# Substitutions in a nanobody against a DUF5615 protein

The target is a bacterial DUF5615 domain-containing protein.

Target sequence: MKFIVDAQLPPALAEWLGGQGHDAVHAMNSVGVHAPDSAVWDAAKREDRVIVTKDRDFAVWASARRAGPQVVWLRLGNATTHSLLAWLEPRWPSILALLLEETRLVEVRA

Starting nanobody, numbered sequentially: QVQLQESGGGLVQPGGSLRLSCAASGFTFSKSLMSWVRQAPGEGREWVSDILSNGNGAFYADSVKGRFTIARDNVKNTLYLLMDSLKSDDTAVYYCARHSKYTVTFDEDDYHWGQGTQVTVSS

This is the structural model for those sequences.
């Protein structure tokens, strides 16, 4: 699948997704680290990418709109890159299953 | 209203096989992502497997890959877990679960759980 990782998340997450066989870009390598949320949303829509984010605003947008990119909302507090990936790895099969069910918003909780 | 009833557990020797079943009612089974989850004595719940609502994709925990097969029958509203090459580490209560439509977690009331069926792998 195709992903865009929001600037608040580490670039290593996009690399990890690439290692899982996905086409993943970090926002720094697409729209830039200072781009507004709307630019990330529009880029994801144009490129048919799932947004991976910690930002509730993307979750609200995914819930409120009939069309647009799918969103994976990571409800994880402050974490090192290593802790984030360790937390995410066992959850990833279920996240992917929900995305393949065409779920608009996937909420991932601790 | 949602009802999930697991069956087919039992005592089996290491290397043995079991087939678990889960009868589902009270929801549209054919439109639901379904899961198996297990809980060993004194442990938290461990995700085992998911299957897509149409049956065309299945996902497994690393600890069971190549040994377990999840399946579903959308006509009979039944979920299955075929367990081969069983190990003592597979000893647990196995739960059928309707996966949350939005949330990935096993510590929430977002999932609907059955009562479970005991699998014991012992010599």

Every structure here, and every gain, loss or neutral effect, is a computational estimate rather than a measurement.

## S53H+K101I+Y102R+T103Y

The prediction for S53H+K101I+Y102R+T103Y is a probable impairment relative to the starting design, our first baseline. There, S53 in the binder's CDR2 loop hydrogen-bonds to target E101. In CDR3, K101 grazes the target, Y102 pairs backbones with target E107, and T103 rests against target R109. The mutant has no reliable pose, and no single substitution can be blamed.

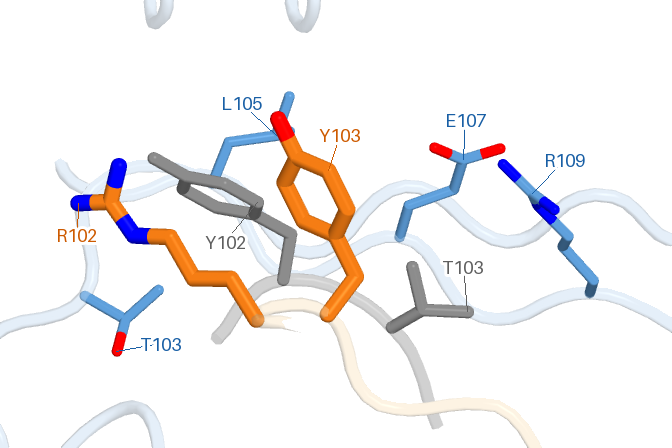
T103Y and Y102R, with old side chains gray, new ones orange, and target T103, L105, E107 and R109 blue. In every panel, a dashed line is a polar contact in that particular model; the text follows the consensus of the predictions, so the two can differ.

## S53R

The S53R mutant is predicted to bind less tightly than the baseline. Arginine could in principle form a salt bridge with target E101, but no convincing complex emerges. Serine's small size may be what lets both its backbone and its hydroxyl reach that glutamate.

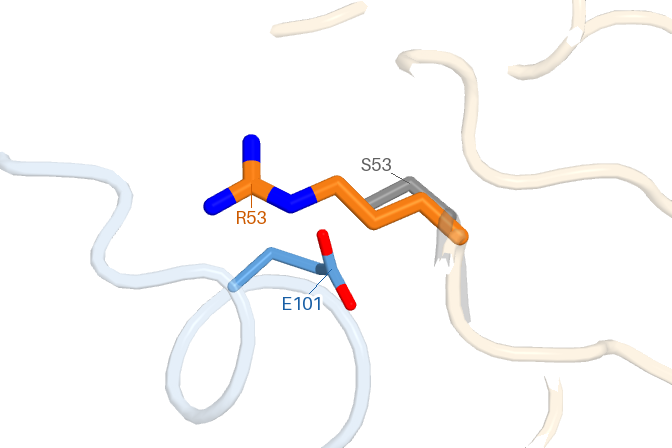
S53R beside target E101.

## L52A

Modelled with the target, L52A is seemingly a weaker binder. This CDR2 leucine lies against A97, L100 and E101 on a target helix. Alanine is probably too short to cover that surface, and the mutant's placement is uncertain.

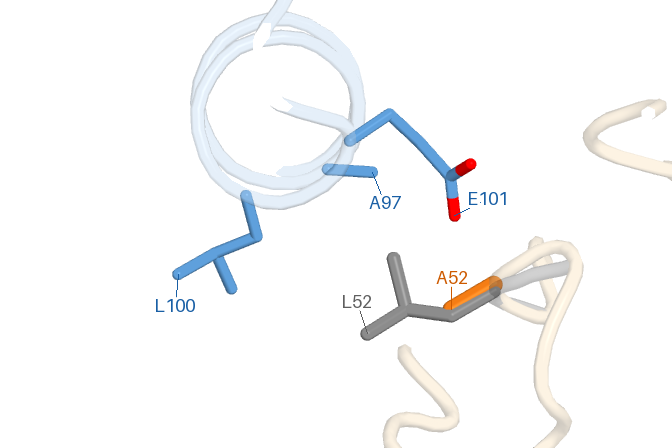
L52A overlaid on the baseline pose, with target A97, L100 and E101.

## S53I+D107L

For S53I+D107L, the computed verdict is a probable impairment. Isoleucine lacks the hydroxyl that S53 offers target E101, while D107 in CDR3 has no stable contact to lose. That makes S53I the likelier cause, though this pair, which finds no clear pose, cannot prove it.

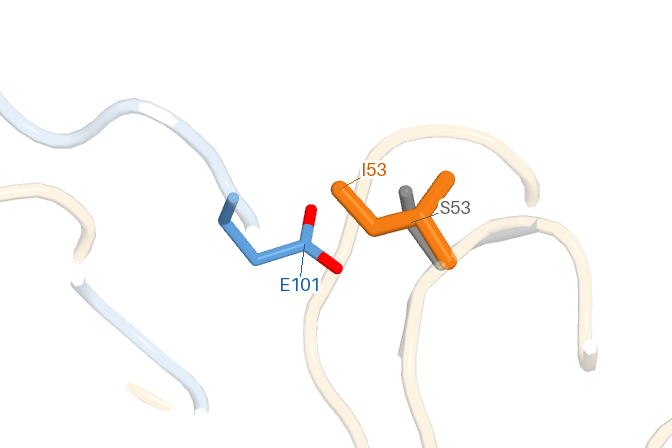
S53I overlaid on the baseline pose, beside target E101.

## T105I

The T105I mutant is expected to hold the target less tightly than the baseline. This CDR3 threonine only brushes target R109, yet with the larger, nonpolar isoleucine the complex is poorly defined. So light a contact does not explain the loss.

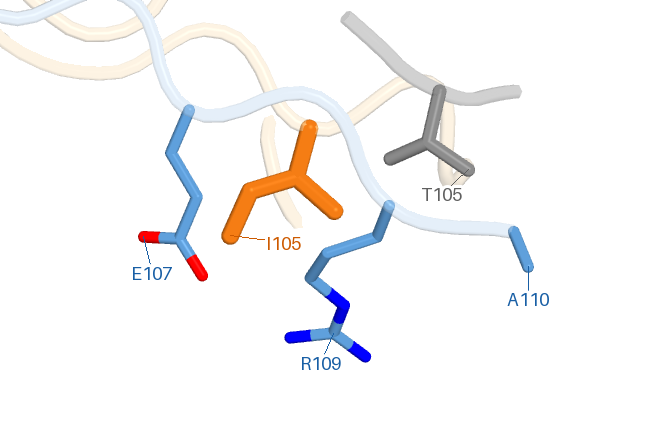
T105I near target E107, R109 and A110.

## L52M+V104D

In the modelled complex, L52M+V104D looks like a weaker binder. Binder V104 nestles among target R91, S94, I95 and V108, and its backbone pairs with E107 and R109 on a target strand. Aspartate would bring charge into a partly hydrophobic site, while methionine would reshape L52's contact with the helix. Either could contribute, and there is no trustworthy pose to consult.

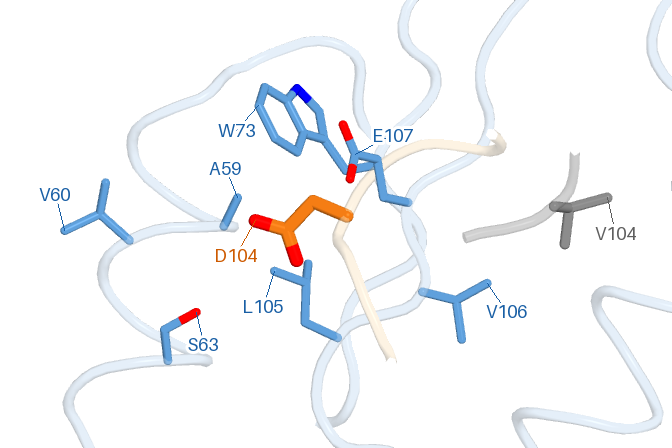
V104D overlaid on the baseline pose, with target residues including S63, W73, L105 and E107.

## V104H

V104H is computed to be a probable impairment. The mutant's position is unresolved, but histidine is bulkier and more polar than valine. Like the aspartate mutant, it suggests that the site by target I95 and V108 prefers an aliphatic side chain.

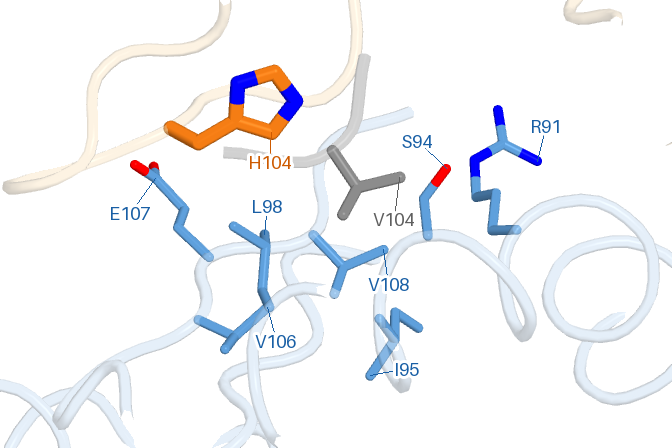
V104H overlaid on the baseline pose, among target R91, S94, I95 and V108.

## H99R

The H99R mutant is predicted to bind more tightly than the baseline. In CDR3, histidine leans on target L98, whereas arginine hydrogen-bonds to target S94. Its longer reach and hydrogen-bond donors plausibly suit this polar spot on the helix. H99R joins the baseline.

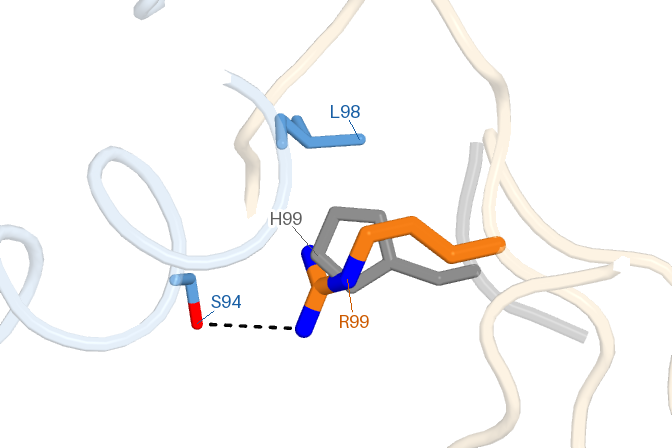
H99R with target S94 and L98.

## N56S

Modelled with the target, N56S seems no different as a binder. Neither asparagine nor serine makes a lasting contact from this CDR2 position, which fits a neutral result. The baseline keeps N56.

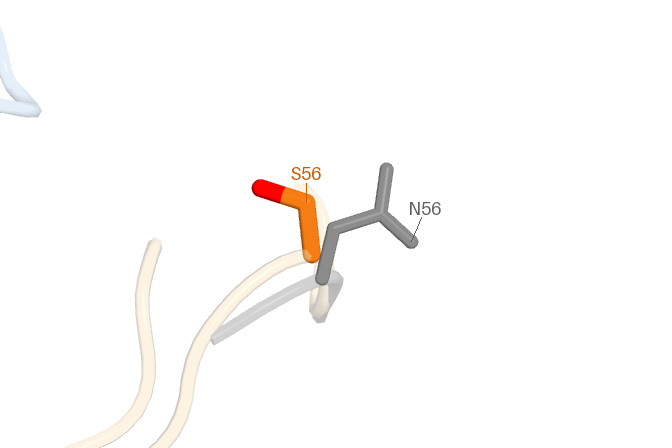
N56S, with no target residue close enough to draw.

## D50T

The prediction for D50T is a probable wash. This CDR2 aspartate hydrogen-bonds to target S94, whereas threonine just skims target A97. Binder F106 meanwhile gains contact with target P90, which may offset the lost bond. D50 stays.

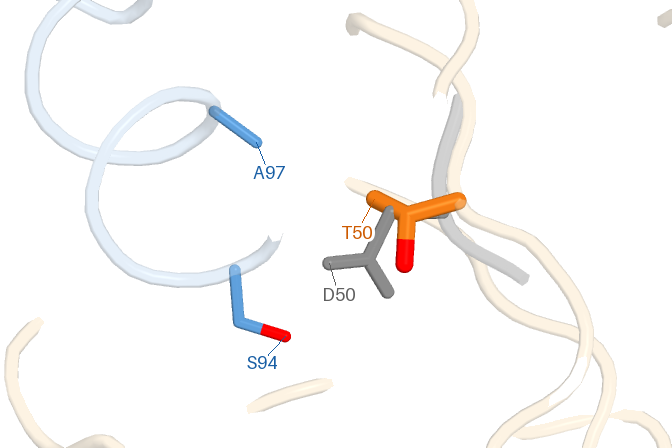
D50T with target S94 and A97.

## L52E

The L52E mutant is predicted to bind far less tightly than the baseline, and has no dependable pose. Glutamate would put a negative charge against the target's nonpolar A97 and L100, next to the like-charged E101. Together with L52A, this suggests that the position needs hydrophobic bulk.

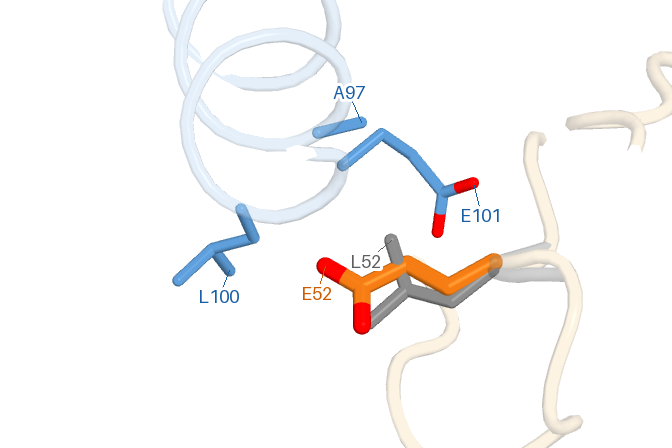
L52E overlaid on the baseline pose, with target A97, L100 and E101.

## L33D

When modelled, L33D appears to be a much weaker binder. This CDR1 leucine covers target A97, L98 and E101. Aspartate would likely give up that packing and repel the glutamate, which may be why no clear binding arrangement appears.

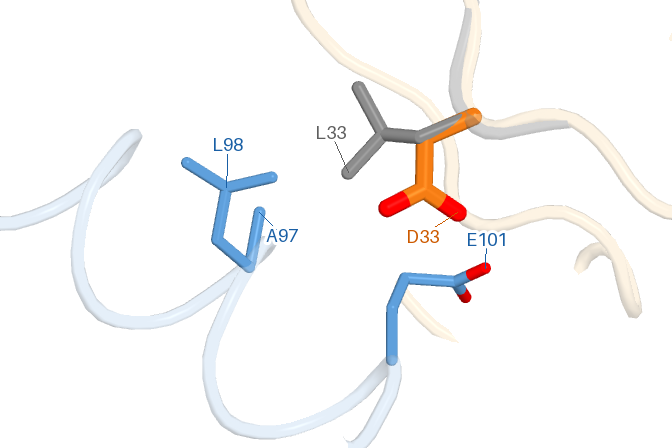
L33D overlaid on the baseline pose, with target A97, L98 and E101.

## S32Y+Y102D+T103I+F106L

For S32Y+Y102D+T103I+F106L, the computed verdict is a probable improvement, and a large one. The pose shifts, and CDR3 realigns along the target strand. Where F106 rested on target R91, L106 fits against target S94, I95 and V108 and pairs backbones with E107. It takes over the site of binder V104, which moves to touch target T103 and pair with target L105.

Binder D102 makes backbone hydrogen bonds to target R104 and L105, replacing Y102's link to E107. Binder position 103, now isoleucine, leaves target R109 for S63 and L105. Elsewhere on the binder, T105 gains a hydrogen bond to target E107, K101 loses its bond to target T103, and Y32 in CDR1 lightly meets target E101.

The new strand pairing and aliphatic packing plausibly explain the gain, though no substitution can be credited alone. All four join the baseline.

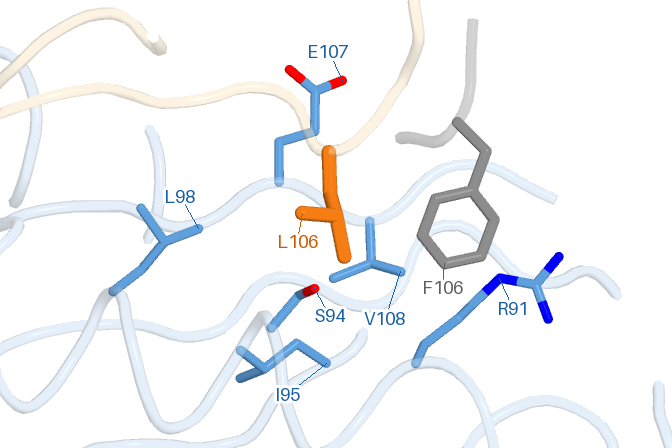
F106L, with the old binder overlaid on the new pose, among target R91, S94, I95, E107 and V108.

## L33H+L52H+I103Y+L106H

The L33H+L52H+I103Y+L106H mutant is expected to bind far less tightly than the baseline. Binder L33 and L52 cover the target helix, I103 meets target S63 and L105, and L106 sits between helix and strand. More polar rings probably fit these surfaces poorly, but the mutant cannot be placed reliably and the effects cannot be separated.

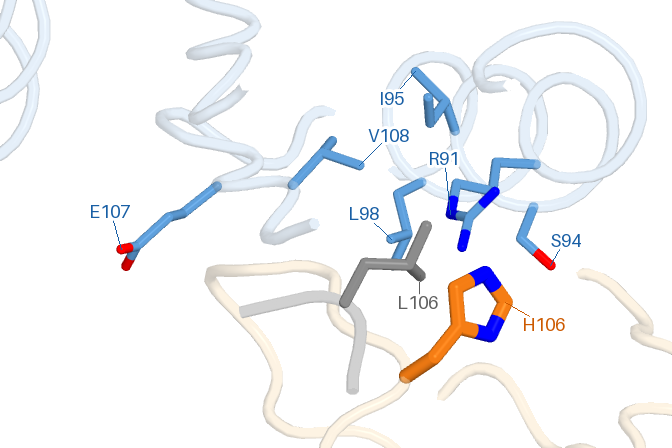
L106H overlaid on the baseline pose, among target S94, I95, E107 and V108.

## S53N+D107R

Modelled with the target, S53N+D107R is seemingly a far weaker binder, with no settled pose. Asparagine is polar, but may be too large to copy serine's hydrogen bonding to target E101. Binder D107 now grazes target R109, so arginine there could add charge repulsion.

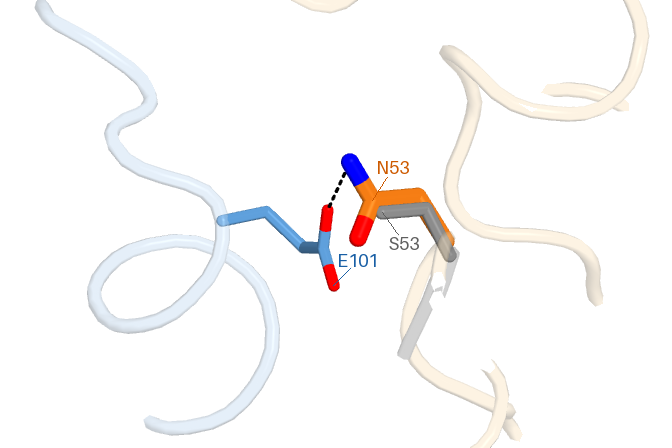
S53N beside target E101.

## L33M+S53Y

L33M+S53Y is computed to be a probable impairment, and a severe one. Both original residues contact target E101, and L33 also covers target A97 and L98. Methionine is more flexible than leucine, and tyrosine may crowd the glutamate. With the complex unresolved, either could be responsible.

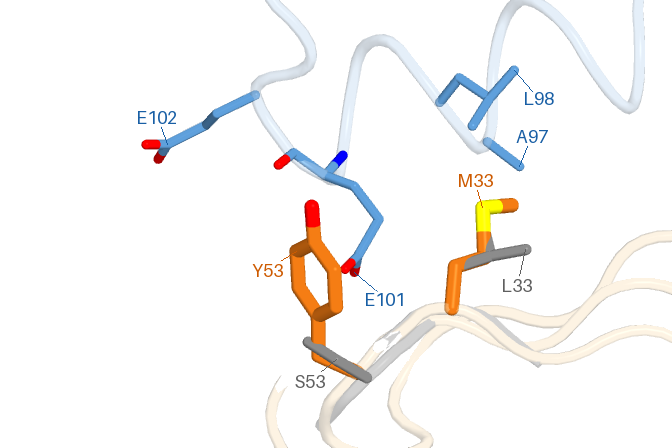
L33M and S53Y overlaid on the baseline pose, with target A97, L98, E101 and E102.

## E108D+D109S

The E108D+D109S mutant is predicted to bind more tightly than the baseline. Neither CDR3 position touches the target consistently, before or after, so direct contacts do not explain the gain. Shortening one acidic side chain and removing another's charge might help the loop settle. Both substitutions are kept.

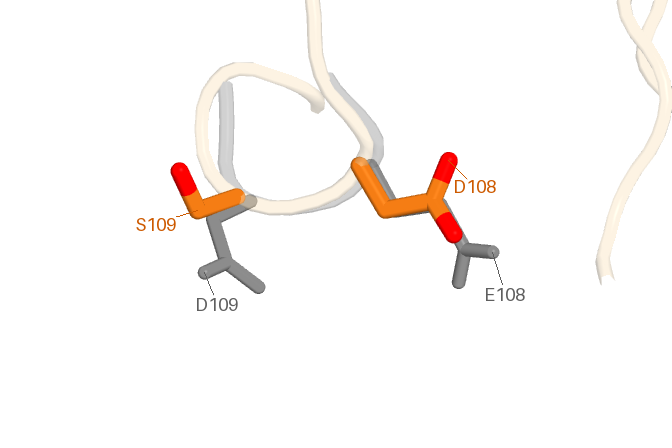
E108D and D109S, with no target residue close enough to draw.

## The final design

The best design carries S32Y+H99R+Y102D+T103I+F106L+E108D+D109S. It is predicted to bind far better than the start, with a confidently modelled interface.

Final sequence: QVQLQESGGGLVQPGGSLRLSCAASGFTFSKYLMSWVRQAPGEGREWVSDILSNGNGAFYADSVKGRFTIARDNVKNTLYLLMDSLKSDDTAVYYCARRSKDIVTLDDSDYHWGQGTQVTVSS

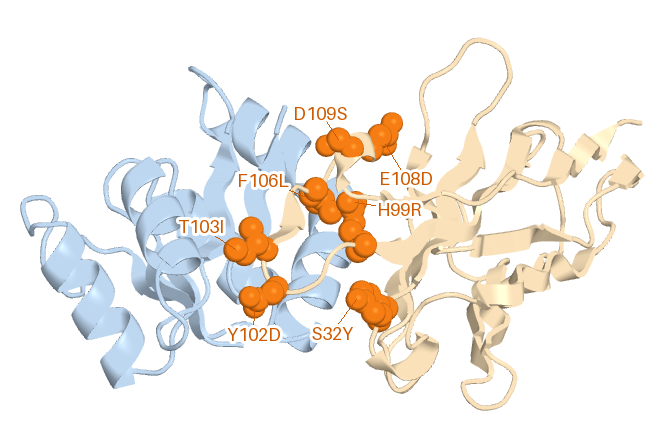
The final complex, with the target pale blue, the binder pale orange and the substituted side chains as orange spheres.

## What this target wants

Along the target helix from P93 to E101, the predictions favor leucines at binder positions 33 and 52, and a small serine at 53 to hydrogen-bond with target E101. Binder W47 and F59 add aromatic packing, though neither is varied here. Arginine is preferred to histidine at 99, although in the final complex it lies against target L98 instead of bonding to S94. Position 50 accepts aspartate or threonine.

Along the target strand, they favor a CDR3 that pairs backbones through D102, V104 and L106, with aliphatic side chains at 103, 104 and 106. Binder T105 supplies a hydrogen bond to target E107, and binder D107 a salt bridge to target R109.

The predictions argue against acidic residues at 33 or 52, trimming L52 to alanine, enlarging S53, and putting charged or polar side chains into the site by target I95 and V108.